# A minibinder for phosphoserine phosphatase: reading the interface one variant at a time

## The target and its site

The target is a phosphoserine phosphatase from Chloroflexota, an enzyme that removes phosphate from phosphoserine; the sequence used may be one domain of it. The binder is a 77-residue helical minibinder. No laboratory measurement enters this account: the structures and the binding outcomes are all computed predictions.

Target sequence: MIIQIDFDGTITEEDVSFVLLDTFAEGDWRKWFQQYRENKISVGDFNTKAFAMVKVGSEELLQVARDKVRLRDGLHNLVAYCQERGFRLVIVSNGLDFYIKSILENVGLGNIEAHAAQTRFNPGRLEVQYIGPEGNPLSSGFKEAYTKLFLKQGYRVVYVGNGPSDIFPASLAQHIFARDGLLDSCRERDLACKPFDDLNDVVRGLKLL

Starting binder sequence: MEEEAEAYIRSLSPEELRRVAAELREKAATDPRLRVYLEYIRMQQSSSSISAAIEAAARTEEGREFLSLILAYAARQ

The predicted pose of the binder on its target:
């Protein structure tokens, strides 16, 4: 069994990229987010355009992430349960690799398998790229590409997420744990899912499978 | 094998693909997950119809991989 889990708003209480953009973006980054929500641009386009407004380097970004981002309760319990059962736990996120790695290392979980947007810091500019599971650049469908790969490899997939964009990769999974926009999206479509408040609820739900 | 299912899909004529699309739509009437799969294909192909979206998806390797997953799911129902 594989647990595909989102990061921002699922493992973390807040979207880390929004915290960073609110602190450092030179301009109205929410206009790009609105266009993404309206399906006018991809999530890759959104992140590229929004983080082009950020002129500080990784040290400043990580300091704010460490100061303001809180982890959702139960992450260590979920990791321990997956290890005990031999379940593969994989983070697949549209978020940025540098803060995901740093946040996980900071809590002793730097060895969790994670796939996210690759970032490169140039002087005063952050470059963002999604590289799919076959090594190809992607402008969209990053989380779906990993879900499809896991299914092709013969895994039963459990999806854990919070955003409305998770509906498509989640629909490919055998089991869905959902909060916030994903939960709303599942209910709107009569798609079976289990709500969760924290990751201890996910552990309890996995024990009932 | 998954390659066998993809080869099958690649061999289908447009008329045969329309029949596959009709069968999937019929099953989706009582299967919310299958409805989400069909919504996804329509969005990915920027198509107004399920039949056109399935025909377009069948022309690409990625689309055939996804169609093979959908057909395997639908067959278990």
């Amino acid at each position: 069994m594989i647990i595909q889990i989102d990061f921002d708003g699922t493992i973390t209480e807040e979207d880390v990229s929004f915290v960073l953009l609110d602190t450092f973006a030179e301009g109205d980054w929410r206009k790009w987010f609105q266009q993404y929500r309206e399906n006018k641009i991809s999530v890759g386009d959104f992140n590229t355009k929004a983080f082009a407004m950020v002129k500080v380097g990784s040290e400043e970004l990580l300091q704010v992430a460490r100061d303001k981002v809180r982890l959702r309760d139960g992450l260590h319990n979920l990791v321990a349960y997956c290890q005990e059962r031999g379940f593969r736990l994989v983070i697949v996120s549209n978020g940025l690799d540098f803060y995901i790695k740093s946040i996980l290392e900071n809590v002793g979980l730097g060895n969790i398998e994670a796939h996210a947007a690759q970032t490169r810091f140039n002087p005063g500019r952050l470059e963002v790229q999604y590289i799919g599971p076959e090594g190809n650049p992607l402008s969209s469908g990053f989380k779906e590409a990993y879900t499809k790969l896991f299914l092709k490899q013969g895994y039963r997939v459990v999806y854990v997420g919070n955003g409305p964009s998770d509906i498509f990769p989640a629909s490919l999974a055998q089991h869905i744990f959902a909060r916030d926009g994903l939960l709303d999206s599942c209910r709107e479509r009569d798609l079976a899912c289990k709500p969760f408040d924290d990751l201890n609820d996910v552990v309890r739900g996995l024990k009932l499978l | 094998m998954e390659e066998e299912a993809e080869a099958y899909i690649r061999s289908l004529s447009p008329e045969e693909l329309r029949r596959v699309a009709a069968e999937l739509r019929e099953k989706a009437a009582t299967d919310p997950r299958l409805r989400v799969y069909l919504e996804y294909i329509r969005m990915q192909q920027s198509s107004s119809s399920i039949s056109a979206a399935i025909e377009a998806a069948a022309r690409t390797e990625e689309g055939r991989e996804f169609l093979s997953l959908i057909l395997a799911y639908a067959a278990r129902q």

Every target residue discussed here is numbered above 130, and every binder residue below 78. The site mixes three characters. I167, F168, L151 and L172 are greasy; K148, K152 and R189 are positive; E134, E144 and D190 are negative. The loop after F168 also exposes backbone at S171 and A173.

The starting binder covers this surface mainly with helix 3 (P32 to M43) and helix 5 (E62 to L69), while E2 on helix 1 reaches K152. Each variant changes two positions in the incumbent, the best design so far. A variant replaces the incumbent only if its predicted binding is stronger.

## Helix 5 and the middle of helix 3

What happens when neighbors on helix 5 change together, E65D and F66M?

Result: predicted binding is about the same, so the incumbent stays. E65 pairs with the target's K152, and D65 keeps that salt bridge. F66 rests on K148 and L172, while M66 keeps only L172. Both replacements preserve the basic character of the originals, acidic and greasy, which may be why little changes.

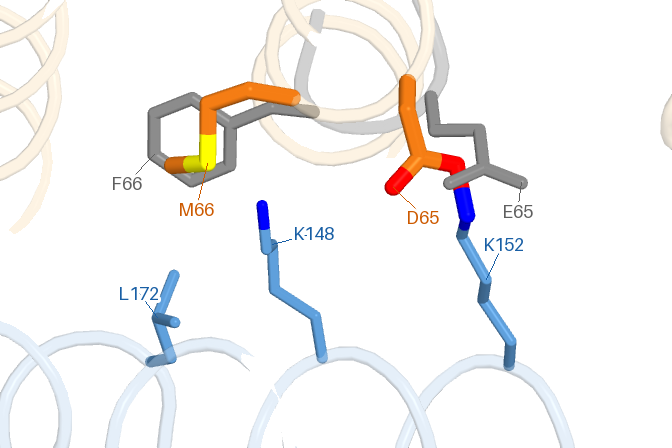
F66M and E65D beside the target's K148, K152 and L172, with old side chains gray, new ones orange and target residues blue. Throughout, dashed lines are the polar contacts of just the one model drawn; the discussion ignores those that don't recur across predictions.

Next, one mutation on each main helix: what do E39D on helix 3 and L69I on helix 5 do?

Result: predicted binding is weaker, and neither mutation is kept. E39 packs against F168 and forms a salt bridge with R189; D39 loses the salt bridge and has only slight contact with F168. L69 sits on L151, whereas I69 shifts to K148. Aspartate's shorter side chain probably reaches less well, but the share due to L69I is unknown.

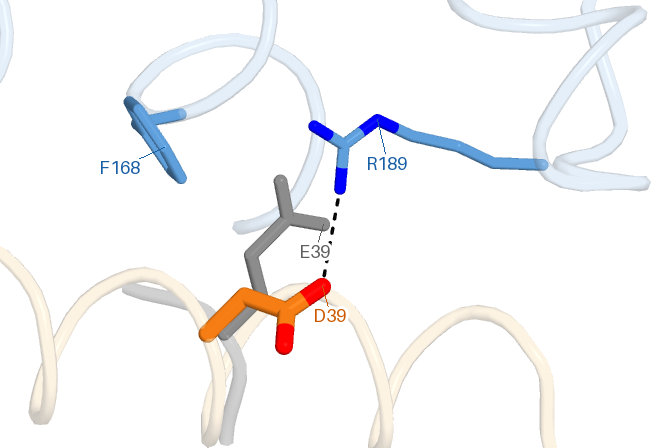
E39D beside the target's F168 and R189.

## Position 37 and the S171 loop

Y37 lies on helix 3 against the S171 loop, and A72 lies near the end of helix 5. What do Y37Q and A72V do?

Result: predicted binding is stronger, and this variant becomes the incumbent. Q37 keeps what Y37 has: a hydrogen bond to the backbone of S171 and packing on S171 and L172. Position 72 has no steady target contact before or after. Elsewhere, E6 gains a salt bridge with K152 and V36 gains packing on I167, while E2 loses its packing on K152. The contacts show that glutamine can do tyrosine's job here, but not clearly why the pair does better.

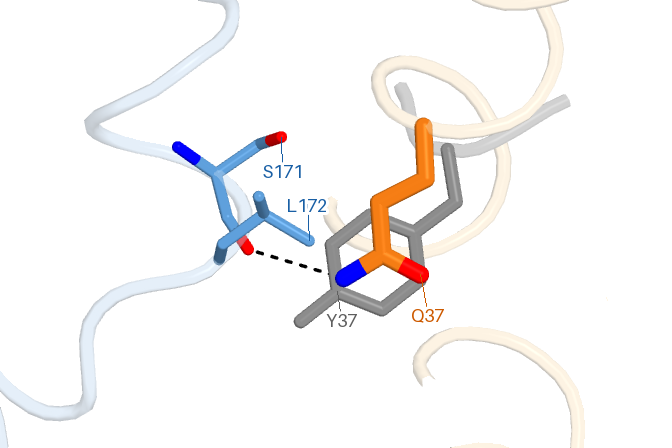
Y37Q beside the target's S171 and L172.

Can position 37 be shortened while position 65 loses its charge, through Q37N and E65A?

Result: the variant has weaker predicted binding, so the incumbent remains. N37 still hydrogen-bonds to S171, but no longer to its backbone, and the packing on S171 and L172 disappears. E65, which had salt bridges with K148 and K152, becomes an alanine that only grazes K152. Lost reach at 37 and lost charge at 65 are both plausible causes, and this pair cannot separate them.

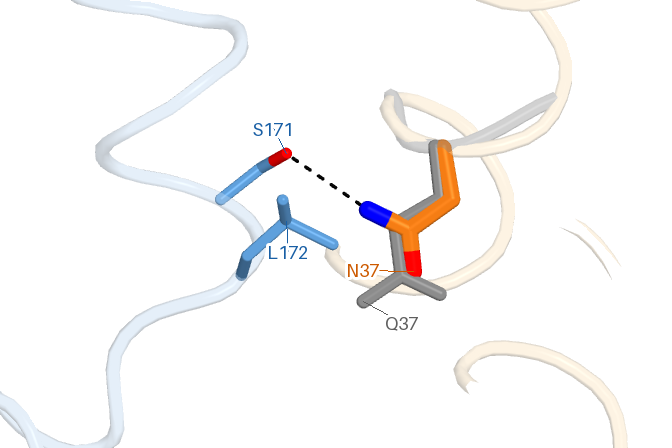
Q37N beside the target's S171 and L172.

## The lysine side: positions 2, 65 and 69

Two acids facing the lysines become neutral in E2Q and E65Q. Does the charge matter?

Result: no real change in predicted binding, and the incumbent stands. Q2 packs on K152, where E2 had only slight contact with L151. Q65 gives up the salt bridges but hydrogen-bonds to K148 and still packs on it. It also removes a negative charge from near the target's E134, which may offset part of the loss.

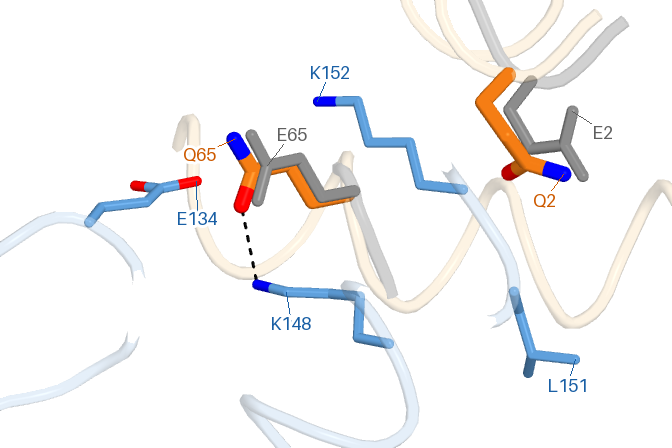
E65Q and E2Q beside the target's E134, K148, L151 and K152.

What if position 65 stays acidic but shorter, and position 69 stays greasy but smaller: E65D with L69V?

Result: stronger predicted binding, and both mutations carry forward. D65 keeps the salt bridges with K148 and K152 and adds packing on K152, though it remains close to E134. V69 keeps K148 but loses L151. E2 regains packing on K152 as E6 loses its salt bridge there. Tighter contact between D65 and the lysines may help; credit still belongs to the pair.

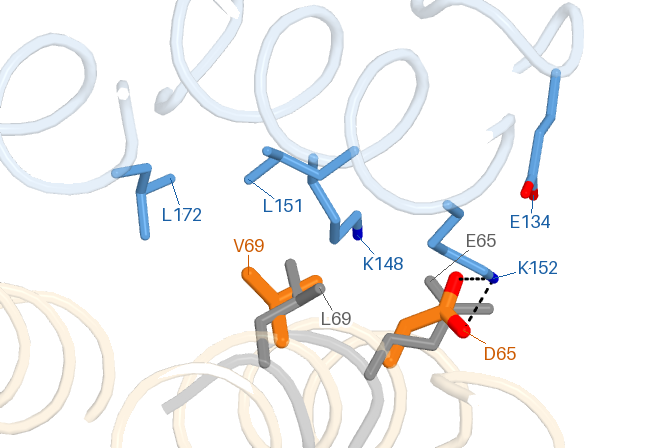
E65D and L69V beside the target's E134, K148, L151, K152 and L172.

## Helix 3 from its start to its middle

Consider large aromatic residues at two edges of the interface, E2W on helix 1 and P32W at the start of helix 3. How do they fare?

Result: predicted binding is far weaker, and the incumbent is unchanged. W2 still packs on K152, and W32 packs on R189 as well as D190, so the direct contacts look intact. Q37, however, loses its packing on S171. The tryptophans' bulk may disturb the fit, but the contacts do not account for so large a drop.

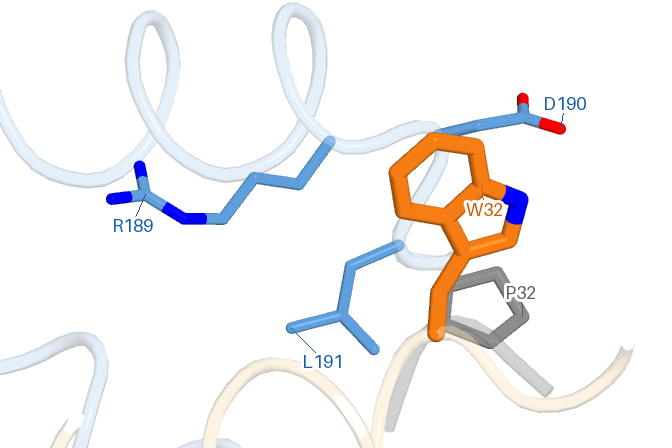
P32W beside the target's R189, D190 and L191.

E39 and Y40 sit side by side on helix 3. What does shrinking both do, with E39D and Y40T?

Result: this variant is predicted to bind far more weakly, and it is set aside. D39 has no steady target contact, so both the F168 packing and the R189 salt bridge go. T40 keeps F168 but loses E144, and V36 also loses F168. Small side chains probably leave too little coverage around F168.

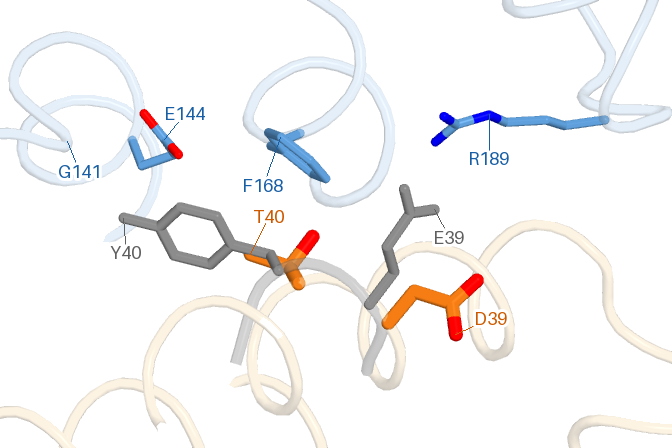
Y40T and E39D beside the target's G141, E144, F168 and R189.

The same two positions can instead hold longer, uncharged side chains: E39Q and Y40M. What then?

Result: predicted binding is stronger, making this the new incumbent. Q39 gives up the R189 salt bridge but keeps its packing on F168. M40 holds E144 and F168 and adds L172. Nearby, V69 regains L151, and E62 regains a salt bridge with K148 while sitting close to E134. Extra greasy contact from M40 is a reasonable explanation, though Q39 changes at the same time.

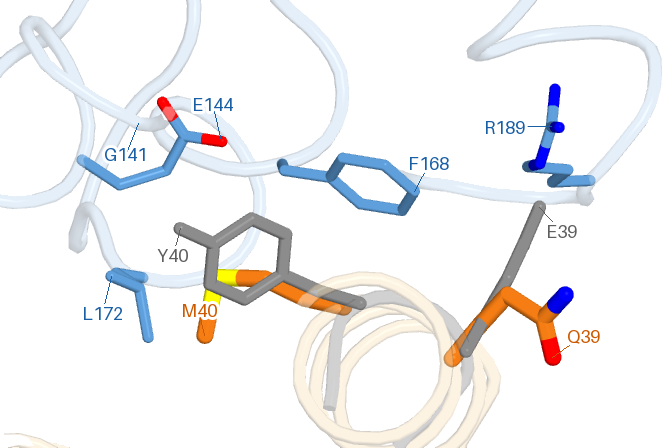
Y40M and E39Q beside the target's G141, E144, F168, L172 and R189.

## R33, V36 and F66

What do P32K, at the start of helix 3, and F66G, on helix 5, do together?

Result: predicted binding is far weaker, and the incumbent holds. K32 keeps its packing on D190 and even adds a salt bridge. F66, by contrast, packs on E144, K148 and L172, and G66 leaves only a slight touch on K148. Losing that whole side chain is the likelier problem, since K32's own contacts improve.

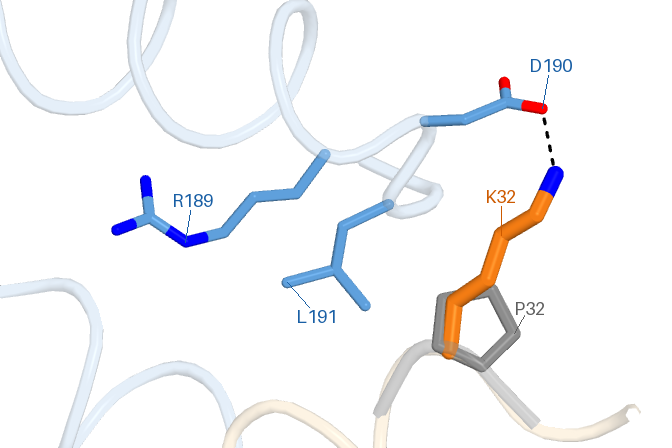
P32K beside the target's R189, D190 and L191.

How does the interface respond to R33D, which reverses a charge on helix 3, and V69L, which enlarges a greasy residue on helix 5?

Result: far weaker predicted binding, with no replacement of the incumbent. R33 packs on S171 and L191 and hydrogen-bonds to the backbone of A173; V69 packs on L151. The variant has no reliably predicted placement, so its new contacts cannot be read. D33 is shorter and oppositely charged, which plausibly costs R33's contacts.

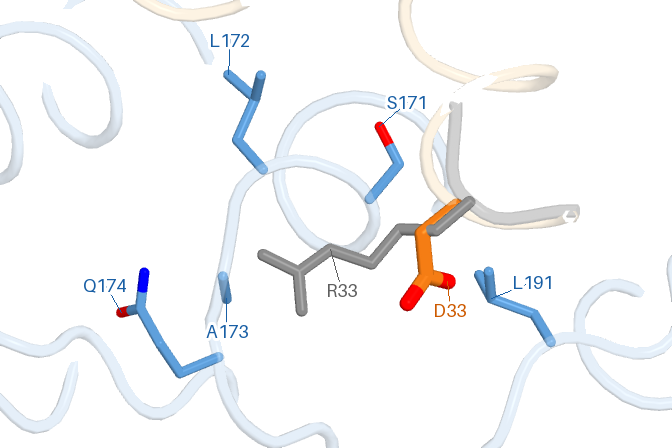
R33D, laid onto the earlier design's pose, beside the target's S171, L172, A173, Q174 and L191.

Can a gentler pair, E2Q and R33K, be absorbed?

Result: the incumbent survives again, as predicted binding is weaker. Q2 still packs on K152. K33 retains the packing on S171 and L191 and the hydrogen bond to A173's backbone. The one listed loss is F66's packing on L172, so the contacts explain the result only partly.

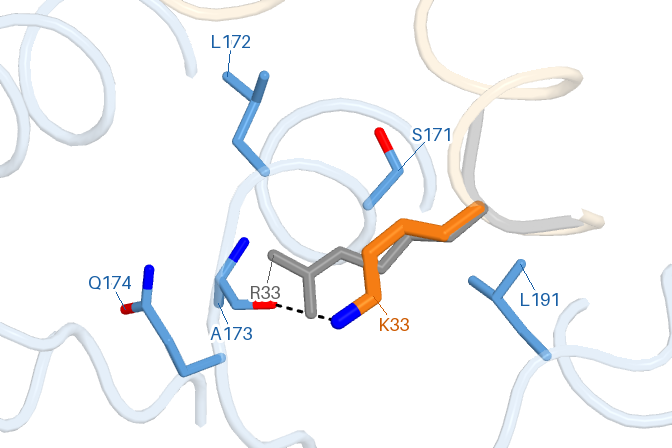
R33K beside the target's S171, L172, A173, Q174 and L191.

Now polarity is exchanged within helix 3: R33L makes one position greasy, V36R makes another charged. What follows?

Result: predicted binding falls far below the incumbent's, so neither mutation is adopted. V36 packs on I167, F168, S171 and R189, next to R33's loop contacts. No dependable pose exists for the variant. R36 would bring positive charge toward the target's R189, a likely penalty, while L33 cannot hydrogen-bond through its side chain.

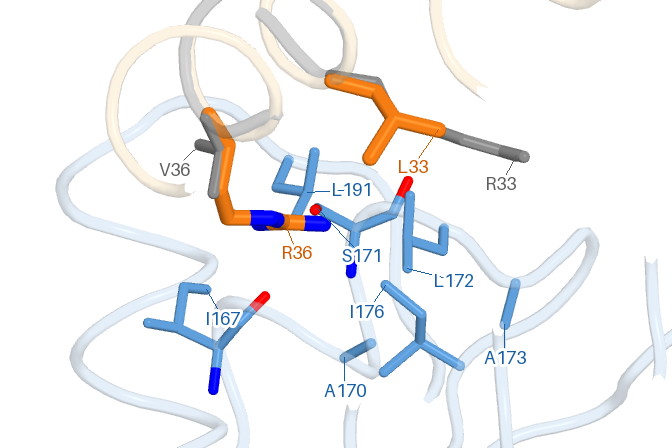
V36R and R33L, laid onto the earlier design's pose, beside the target's I167, A170, S171, L172, A173, I176 and L191.

What about R33E, a longer acid than aspartate, with F66V, a smaller greasy residue?

Result: predicted binding is again far weaker, and the incumbent stays. The model cannot place this variant with confidence. The incumbent's R33 serves the S171 loop, and its F66 covers E144, K148 and L172. Reversed charge and reduced size are both plausible causes, inseparable here.

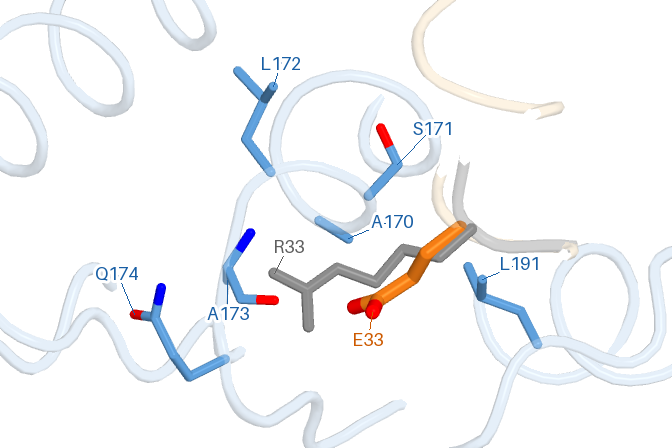
R33E, laid onto the earlier design's pose, beside the target's A170, S171, L172, A173, Q174 and L191.

On helix 5, F66Y keeps the aromatic ring but adds a hydroxyl, and V69D replaces a greasy residue with an acid. What is the effect?

Result: a large loss in predicted binding, so the incumbent continues. Its F66 packs on E144, K148 and L172, and its V69 on L151. The variant's pose is too uncertain to show what replaces them. A charged D69 suits greasy L151 poorly, but the effect of Y66 alone remains unknown.

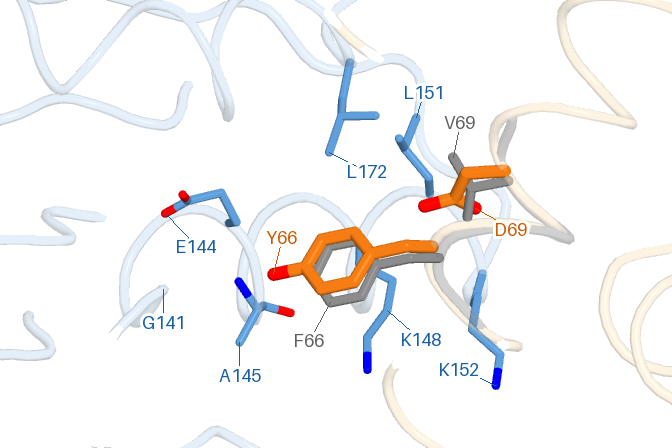
F66Y and V69D, laid onto the earlier design's pose, beside the target's G141, E144, A145, K148, L151, K152 and L172.

And Q44E on helix 3 with F66I on helix 5?

Result: predicted binding is far weaker; nothing carries forward. Q44 has only marginal contact with E144, while F66 is well packed. The variant again lacks a trustworthy pose. I66 is greasy but lacks the aromatic ring, and E44 adds negative charge near the target's E144; either may contribute.

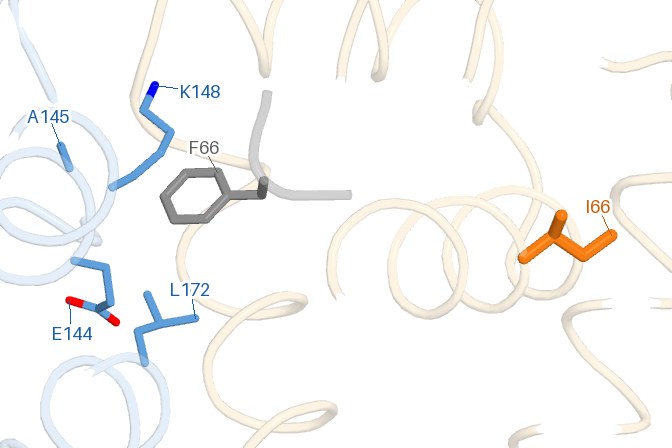
F66I, laid onto the earlier design's pose, beside the target's E144, A145, K148 and L172.

## Positions 40 and 65 revisited

What if M40Y restores the original tyrosine while D65Q removes the acid?

Result: weaker predicted binding, and the incumbent is kept. Y40 holds E144 and F168 but loses L172. Q65 hydrogen-bonds to K148 and packs on it, but the salt bridges with K148 and K152 go. E62 also loses its salt bridge with K148, and F66 its packing on L172. New contacts, E6 with K152 and Q44 with S140, do not make up the difference. Less greasy contact and less charge pairing both fit the result.

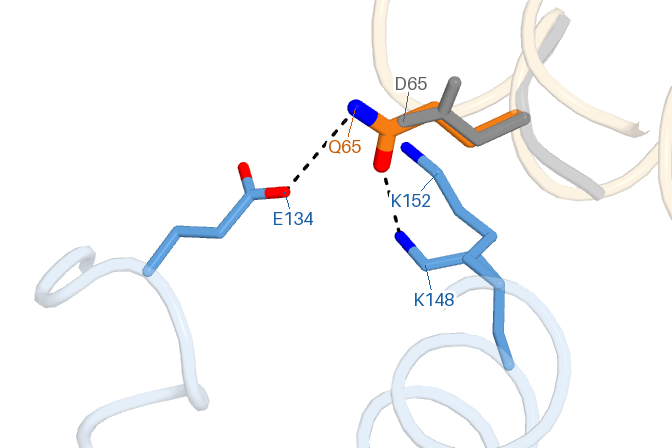
D65Q beside the target's E134, K148 and K152.

## The design that remains

The overall best is the variant that introduced E39Q and Y40M, which also carries Y37Q, A72V, E65D and L69V. Its predicted binding is far stronger than the starting design's, and its predicted interface is confident.

Final binder sequence: MEEEAEAYIRSLSPEELRRVAAELREKAATDPRLRVQLQMIRMQQSSSSISAAIEAAARTEEGRDFLSVILVYAARQ

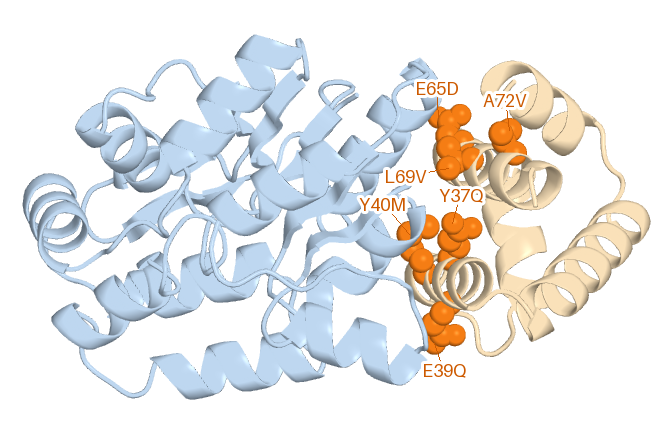
The whole final complex, target pale blue and binder pale orange, with side chains that differ from the start as orange spheres.

## What this target wants from a binder

Mutations came in pairs, so these lessons are what the predictions favor, not proven rules.

Around F168 and L172, they favor a greasy V36, a long M40, and a position 39 long enough to pack on F168. Glutamine serves at 39 without a salt bridge; both variants with aspartate there do worse.

At the S171 loop, they favor R33 and Q37. Every replacement of R33 accompanies a loss, smallest with lysine, which keeps the charge. Asparagine at 37 appears too short.

Facing K148 and K152, an acid at 65 fits well, aspartate especially. Glutamine is tolerated in one pairing but not another, so charge helps without being strictly essential. Nearby E134 argues against piling on more acids.

At 66, phenylalanine is the safest choice. Methionine is tolerated early on, but glycine, valine, isoleucine and tyrosine all appear in much weaker variants. At 69, a modest greasy valine works, and an acid is best avoided.

At the edges, keep E2 and P32: tryptophan at both goes badly, and lysine's extra salt bridge at 32 does not rescue its variant. A new contact is worth little if the packing around it fails.